Designing a minibinder against a pyridoxamine 5'-phosphate oxidase family protein

The target is a bacterial pyridoxamine 5'-phosphate oxidase family protein, or possibly one domain of it: MLIHEMTEDECRTALNQMDFGRLACVRGDQPYIVPVHFSYDGRHLYGITTLGQKIEWMRSNPLVCLEIDERTTPDQWVSIVVFGRYEELPDTPEHQRVRSHALEVLQSRTMWWEPACVPTERRERRPPIFYRISIEEVTGRRATPDAIAAALLSAEKSPWVGGG

The starting binder has 68 residues: GGRPLSYQELIELGYITPEIQRFFDRKFEEYRQELKRLGYSDEETERRVEEAKAAMAAHYMYMINDDQ

The predicted pose of the binder on its target:
Amino acid sequence: MLIHEMTEDECRTALNQMDFGRLACVRGDQPYIVPVHFSYDGRHLYGITTLGQKIEWMRSNPLVCLEIDERTTPDQWVSIVVFGRYEELPDTPEHQRVRSHALEVLQSRTMWWEPACVPTERRERRPPIFYRISIEEVTGRRATPDAIAAALLSAEKSPWVGGG
Amino acid sequence: GGRPLSYQELIELGYITPEIQRFFDRKFEEYRQELKRLGYSDEETERRVEEAKAAMAAHYMYMINDDQ
């Protein structure tokens, strides 16, 4: 297994293919982490949720960390960490266009492919809250199997490892 | 325990606001027109649109659910 540090462009390209991660927020010294669905538009990560602990904490401290990973096999995976800032998109005339954009981005992958069948219980919930995360820094790591890594290194560069 | 909430129930309970409903209704209409373009009958088209509404309702709640 060969592990490489991803460039920013590689991270952003990978984010276009991802829609689920773990969002960390903080209140004082206490971290809180929850799974979230998101969609990336090349600049921001968009989400929609209801009022809960993560929203209360992000309203008071907008600094967040989002981790996303996808594993094909134990030795082939991608892991991305986004350091970002929460921005709520309130239901006001000034935000109508960005809220419409958020809906477009969030729905483009879901409706395009196939409905997910997930059992839901009847619940009373507060109205939906639209938000986005601006990326302040992104890092990533990619693991490739040894055979694939050796083949890629040979194709991209002159042999630099002497084989006896 | 419970049953999946329908699209109409999500509207009635306020999970889908008028703004979000306008967005979804536009998407269902686009889907309806695509099905007609592909040659589906009116009856089959409406059946598939109703299935898409049910699927969207389930996925929307999964997407916005704040799991603790």
């Amino acid at each position: 297994m060969l592990i490489h540090e991803m460039t920013e462009d590689e991270c952003r390209t990978a984010l276009n293919q991802m829609d689920f991660g773990r969002l960390a927020c903080v209140r004082g010294d206490q971290p809180y982490i929850v799974p979230v669905h998101f969609s990336y538009d090349g600049r921001h990560l968009y989400g929609i949720t209801t009022l809960g602990q993560k929203i209360e904490w992000m309203r008071s401290n907008p600094l967040v960390c989002l981790e996303i990973d996808e594993r094909t096999t134990p030795d082939q995976w991608v892991s991305i960490v986004v350091f970002g800032r929460y921005e709520e998109l309130p239901d006001t005339p000034e935000h109508q266009r960005v809220r419409s954009h958020a809906l477009e981005v969030l729905q483009s992958r879901t409706m395009w492919w196939e409905p997910a069948c997930v059992p839901t219980e009847r619940r009373e919930r507060r109205p939906p809250i639209f938000y986005r995360i601006s990326i302040e820094e992104v890092t990533g790591r990619r693991a490739t199997p040894d055979a694939i890594a050796a083949a890629l290194l040979s194709a991209e560069k002159s042999p630099w490892v002497g084989g006896g | 325990g419970g049953r999946p909430l329908s699209y109409q129930e999500l509207i009635e309970l306020g999970y889908i606001t008028p703004e979000i409903q306008r967005f979804f209704d536009r998407k269902f209409e686009e889907y309806r027109q695509e099905l007609k373009r592909l040659g589906y009958s009116d009856e089959e088209t409406e059946r598939r649109v109703e299935e898409a509404k049910a699927a969207m309702a389930a996925h929307y709640m999964y997407m916005i659910n704040d799991d603790q």

The binder's second helix lies against target Leu103, Glu104 and Gln107, its third reaches the strands carrying target His37 and Ile48, and its N-terminal end meets the target loop around Arg122. All structures and binding effects here are computed, and none is measured. Each mutant is made from the baseline, meaning the best design so far.

What does aspartate in place of Asn65 do in the binder's C-terminal tail? Predicted binding stays about the same, so asparagine remains. A hydrogen bond to target Arg125 gives way to a salt bridge with Arg122, apparently an even trade.

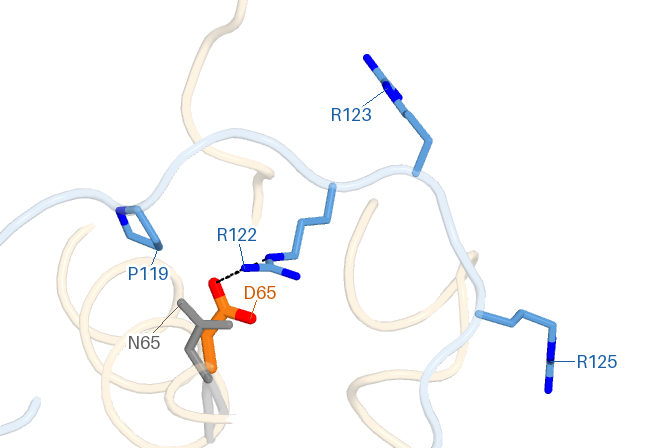
Aspartate in place of Asn65 near target Arg122 and Arg125, with the old side chain gray, the new orange and target residues blue. Each close-up shows one of several predicted models, with close polar atoms joined by dashes; the text counts only contacts that most of the models share.

What about leucine in place of Arg3, in the N-terminal loop, with aspartate in place of Glu19, in helix 2? The pair is expected to make little difference and is dropped. Leucine removes a positive charge near target Arg122 but finds no steady partner. Aspartate, like glutamate, pairs with target Arg99 while sitting near the like charge of Asp91.

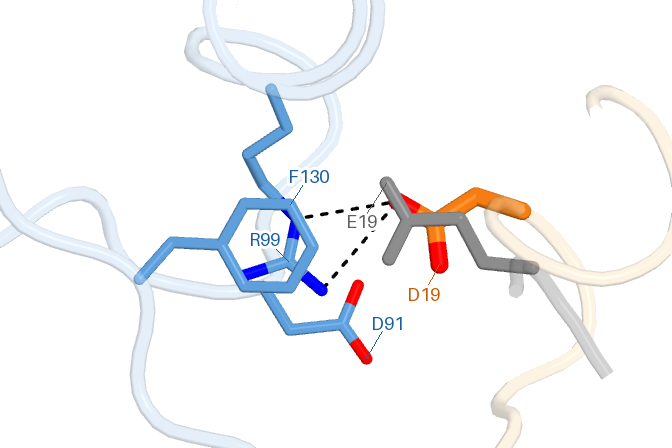
Aspartate in place of Glu19, with target Asp91 and Arg99.

How does helix 3 take arginine in place of His59? Predicted binding is essentially unchanged, and histidine stays. Arginine gives up a hydrogen bond and packing with target Thr110 to lie against Trp112 and Ala116, which may compensate.

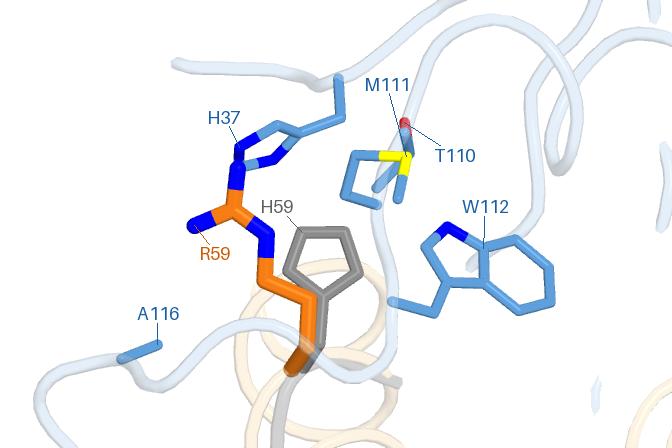
Arginine in place of His59, with target Thr110, Trp112 and Ala116.

What follows from glycine in place of Ala55, in helix 3, with glutamate in place of Asp67, in the tail? This mutant is predicted to bind more tightly and becomes the baseline. Aspartate only grazes target Val34, whereas the longer glutamate settles against Tyr32, Val34 and Gly52, hydrogen-bonds to the backbone of Gln53 and Lys54, and forms a salt bridge with Lys54. Beside the new glycine, binder Met56 gains a backbone hydrogen bond with target Trp112. Either mutation, or both, could be responsible.

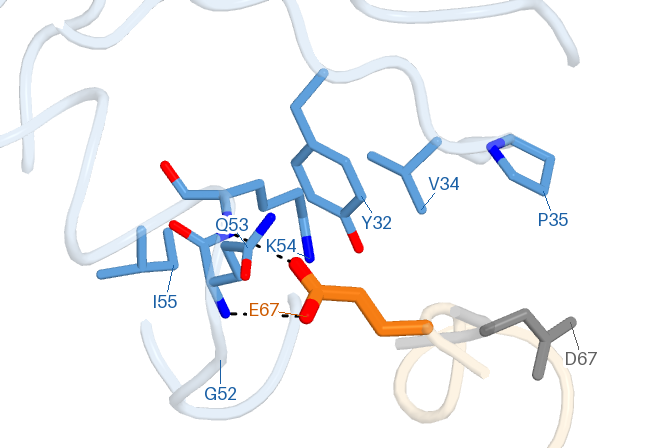
Glutamate in place of Asp67, with target Tyr32, Val34, Gln53 and Lys54.

What happens with lysine in place of Glu67? It is expected to hurt, so glutamate stays. Lysine holds none of glutamate's contacts, probably because a positive charge suits neither target Lys54 nor the nearby backbone NH groups.

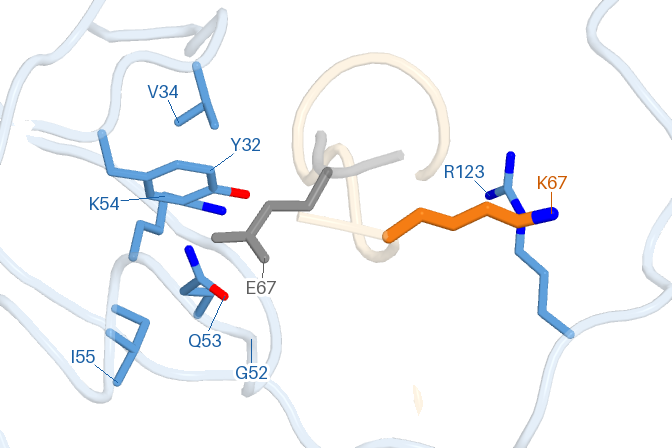
Lysine in place of Glu67, with target Tyr32, Gln53 and Lys54.

How does tryptophan in place of Phe23 fare in helix 2? The mutant is predicted to bind more weakly and is set aside. Both rings rest on target Leu103, Glu104 and Gln107, but binder Arg26 loses its salt bridge to target Glu104, and binder Lys27 leaves target Gln107. The larger ring may displace these neighbours.

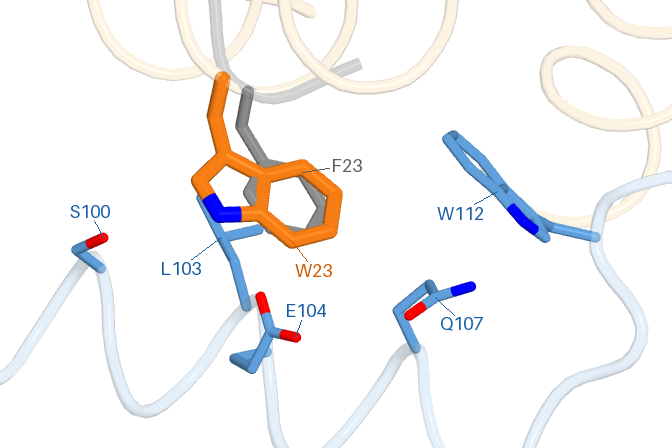
Tryptophan in place of Phe23, with target Leu103, Glu104 and Gln107.

And glutamine in place of Phe23? Predicted binding is far weaker, and phenylalanine stays. Glutamine hydrogen-bonds to target Ser100 and still meets Leu103, but no longer covers Glu104 or Gln107, and binder Arg26 again loses its salt bridge. Polar bonds seem a poor substitute for a ring lying along this helix.

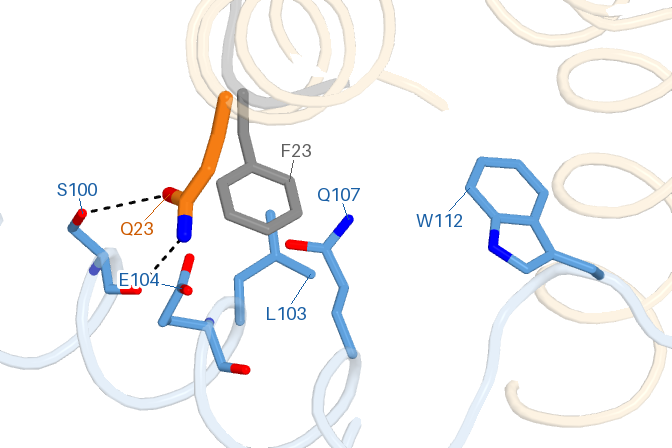
Glutamine in place of Phe23, with target Ser100 and Leu103.

What comes of tyrosine in place of Pro4, near the N-terminus, with phenylalanine in place of Tyr62, in helix 3? Little change in binding is predicted, and neither is kept. Proline skims target Val118 and Thr120, while tyrosine leans on Cys117. At binder position 62, the ring without its hydroxyl keeps target His37 but loses Val118.

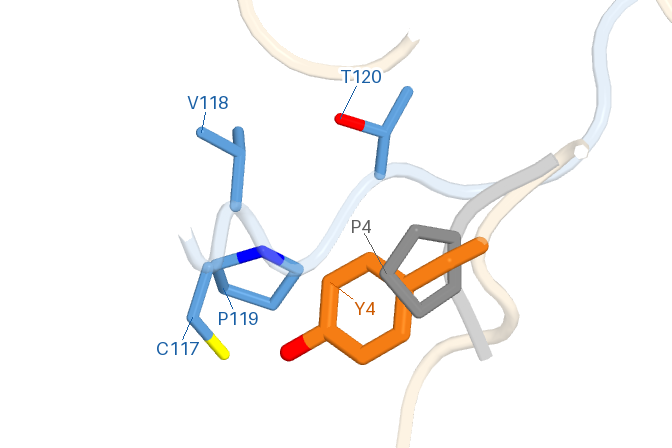
Tyrosine in place of Pro4, with target Cys117, Val118 and Thr120.

What about arginine in place of Ala58, in helix 3, together with valine in place of Glu67? The combination is expected to hurt badly and is discarded. Arginine trades alanine's fit against target Ala116 and Val118 for contact with Pro115. Nonpolar valine cannot supply glutamate's side-chain hydrogen bonds or its salt bridge to target Lys54. This mutant cannot separate the two effects.

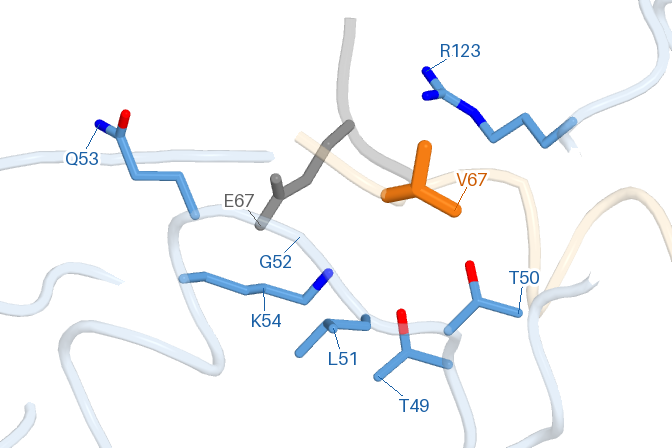
Valine in place of Glu67, with target Gly52, Gln53 and Lys54.

How does the tail respond to glutamate in place of Asn65? Weaker binding is predicted, so the baseline stands. Asparagine has no steady partner in this baseline, and glutamate only brushes target Thr50. The contacts do not explain the loss.

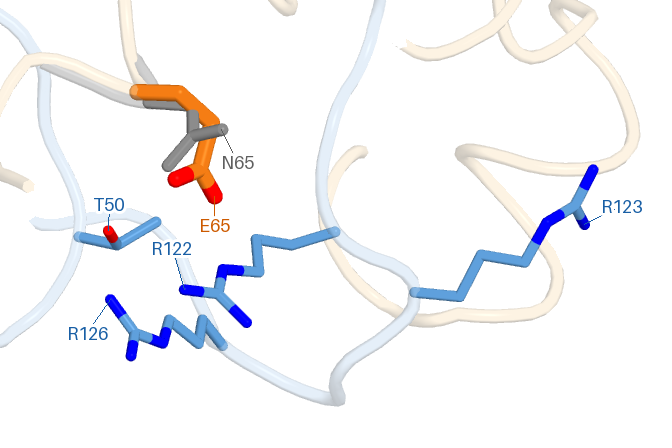
Glutamate in place of Asn65, with target Thr50, Arg122 and Arg123.

What does proline in place of Gly2 do at the N-terminus? It is expected to help, and it joins the baseline. Glycine hardly reaches target Pro119, whereas proline lies against Pro119, Thr120 and Glu121, and binder Arg3 gains a backbone hydrogen bond with target Thr120. The ring plausibly adds contact surface while steadying a flexible end.

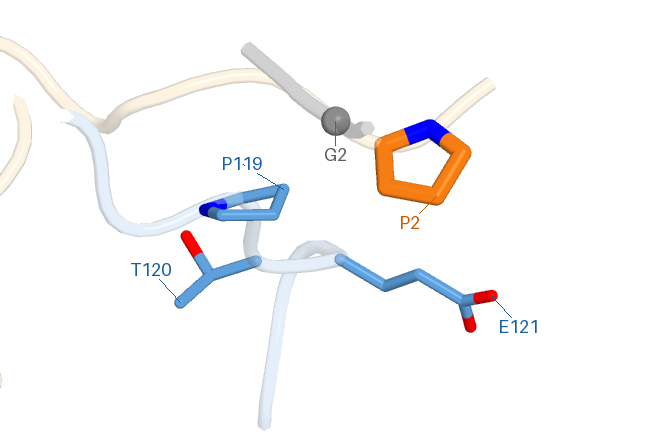
Proline in place of Gly2, with target Pro119, Thr120 and Glu121.

What happens in helix 1 with tyrosine in place of Glu12 and phenylalanine in place of Leu13? Predicted binding holds level, and neither is adopted. Binder position 12 loses a backbone hydrogen bond to target Arg125, while phenylalanine turns leucine's glancing contacts into packing against target Arg123 and Glu124. The effects may cancel.

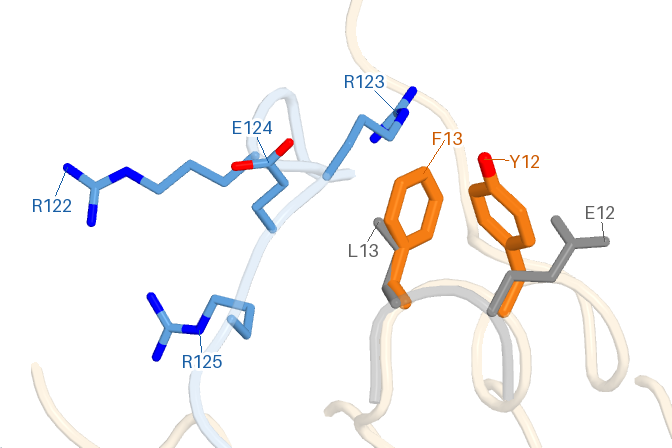
Tyrosine in place of Glu12 and phenylalanine in place of Leu13, with target Arg123, Glu124 and Arg125.

How does lysine in place of Gly55 fare? This mutant is predicted to bind more weakly, so glycine remains. Glycine sits lightly by target Trp112 and Glu114. Lysine reaches target Trp113, but binder Phe24 and His59 lose their contacts with target Trp112 and Ala116, respectively. A long side chain may keep helix 3 from seating closely.

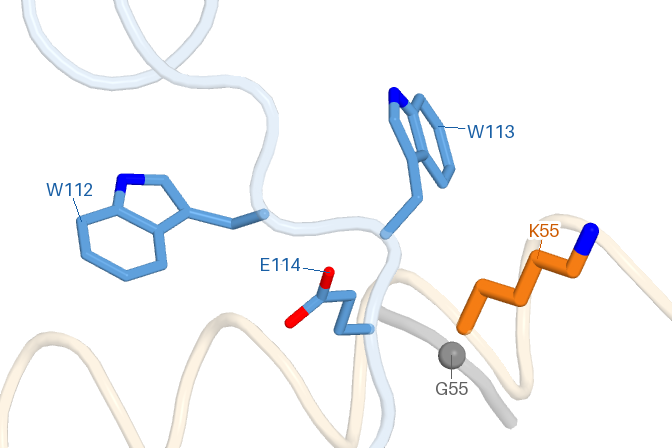
Lysine in place of Gly55, with target Trp112, Trp113 and Glu114.

What about asparagine in place of Asp66, in the tail? The mutation is expected to hurt and is not kept. Aspartate hydrogen-bonds to target Thr49 and forms a salt bridge with Lys54. The neutral amide instead hydrogen-bonds to Lys54 and the backbone of target Pro35. Since the two side chains are similar in size, the charge probably matters.

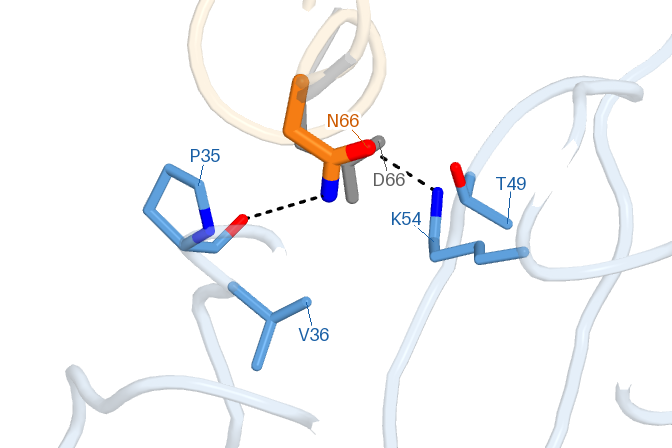
Asparagine in place of Asp66, with target Pro35, Thr49 and Lys54.

What does serine in place of Pro4 do? The mutant is predicted to bind more tightly and takes over as the baseline. Proline's contact with target Cys117 is replaced by a hydrogen bond to the backbone of Val118. A small polar side chain seems well suited to this accessible stretch of backbone.

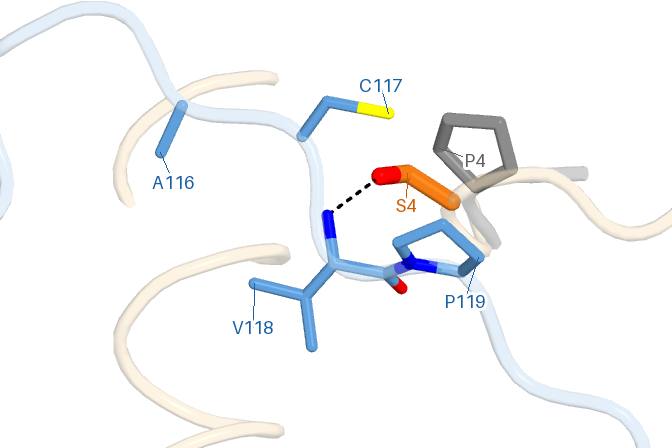
Serine in place of Pro4, with target Cys117 and Val118.

How does helix 3 take leucine in place of Ala58? Much weaker binding is predicted, and alanine stays. Leucine keeps target Ala116 but exchanges Val118 for Pro119, while binder Arg3, Ser4 and His59 lose hydrogen bonds to the target backbone. The added bulk may push the target loop away from these partners.

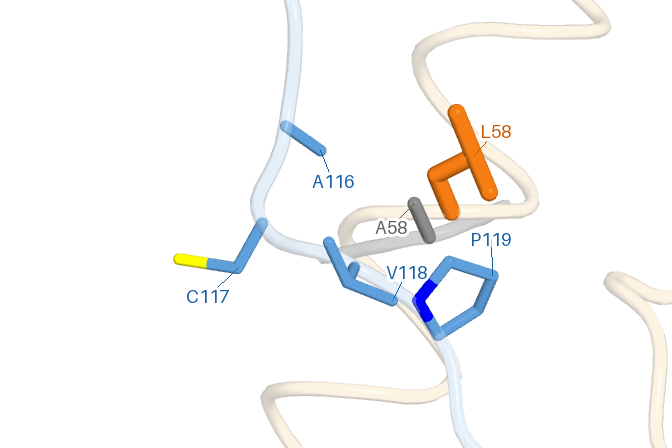
Leucine in place of Ala58, with target Ala116, Val118 and Pro119.

What comes of isoleucine in place of Tyr62? It is expected neither to help nor to hurt, so tyrosine remains. Isoleucine keeps target Val118 and gives up His37, suggesting that an aromatic ring is not essential here.

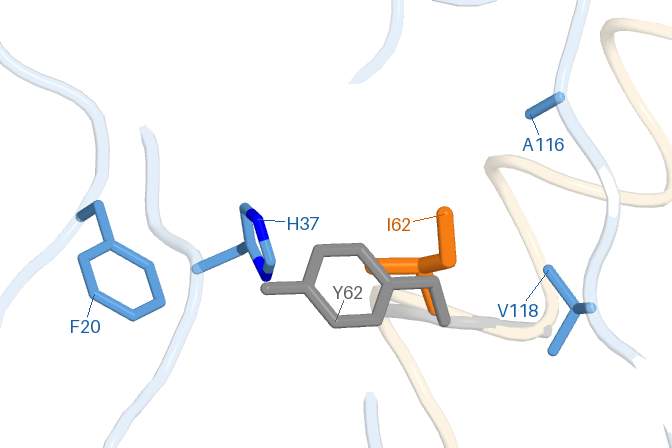
Isoleucine in place of Tyr62, with target His37 and Val118.

And lysine in place of Ala58? This mutant is predicted to bind far more weakly and is dropped. Lysine loses alanine's hold on target Ala116 and Val118 without finding another, and binder Pro2, Arg3 and Ser4 lose contacts along the same loop. As with leucine, crowding is a likely cause.

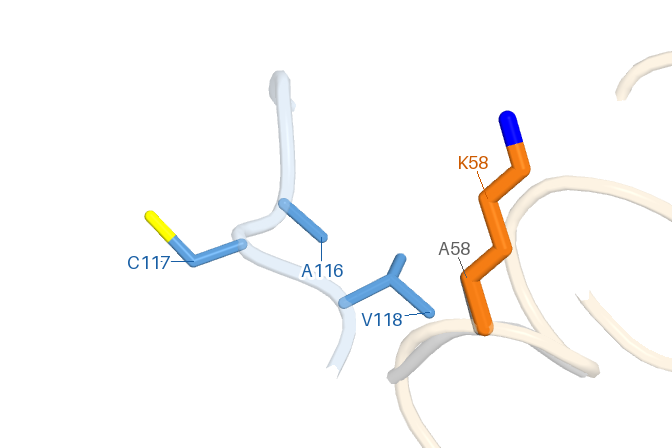
Lysine in place of Ala58, with target Ala116, Cys117 and Val118.

The best design carries proline in place of Gly2, serine in place of Pro4, glycine in place of Ala55 and glutamate in place of Asp67. It is predicted to bind far more tightly than the starting binder, and its interface is modelled with confidence.

Its sequence is: GPRSLSYQELIELGYITPEIQRFFDRKFEEYRQELKRLGYSDEETERRVEEAKAGMAAHYMYMINDEQ

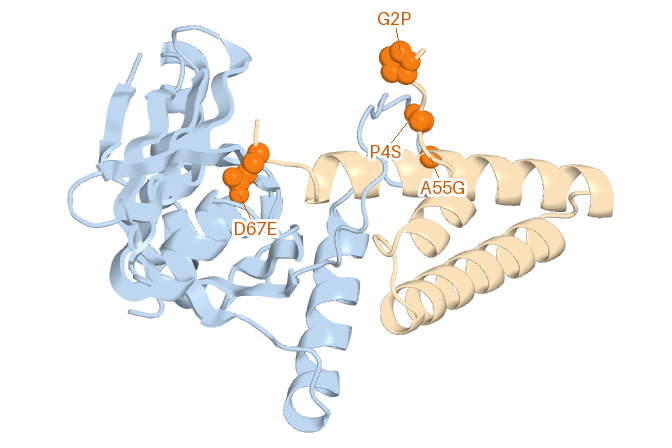
The final complex, with the target pale blue, the binder pale orange and side chains that differ from the start as orange spheres.

The predictions favor a binder that follows the target loop from Trp112 to Glu121 closely. Binder Pro2 supplies packing, while Ser4 and the backbone of Arg3 supply hydrogen bonds. Positions 55 and 58 do best small, as glycine and alanine. In the tail, the predictions favor acidic residues at 66 and 67 around target Lys54, with glutamate at 67 also reaching the target backbone.

Between these ends, the modelled interface rests on hydrophobic side chains: binder Ile20 and Phe23 against target Leu103, and binder Met63 and Ile64 against target Ile48. Of these, only Phe23 is tested by mutation, while nearby position 62 appears to tolerate other hydrophobic residues. The predictions argue against bulk at 55 or 58, a larger ring or polar amide at 23, glutamate at 65, and removing the negative charge at 66 or 67.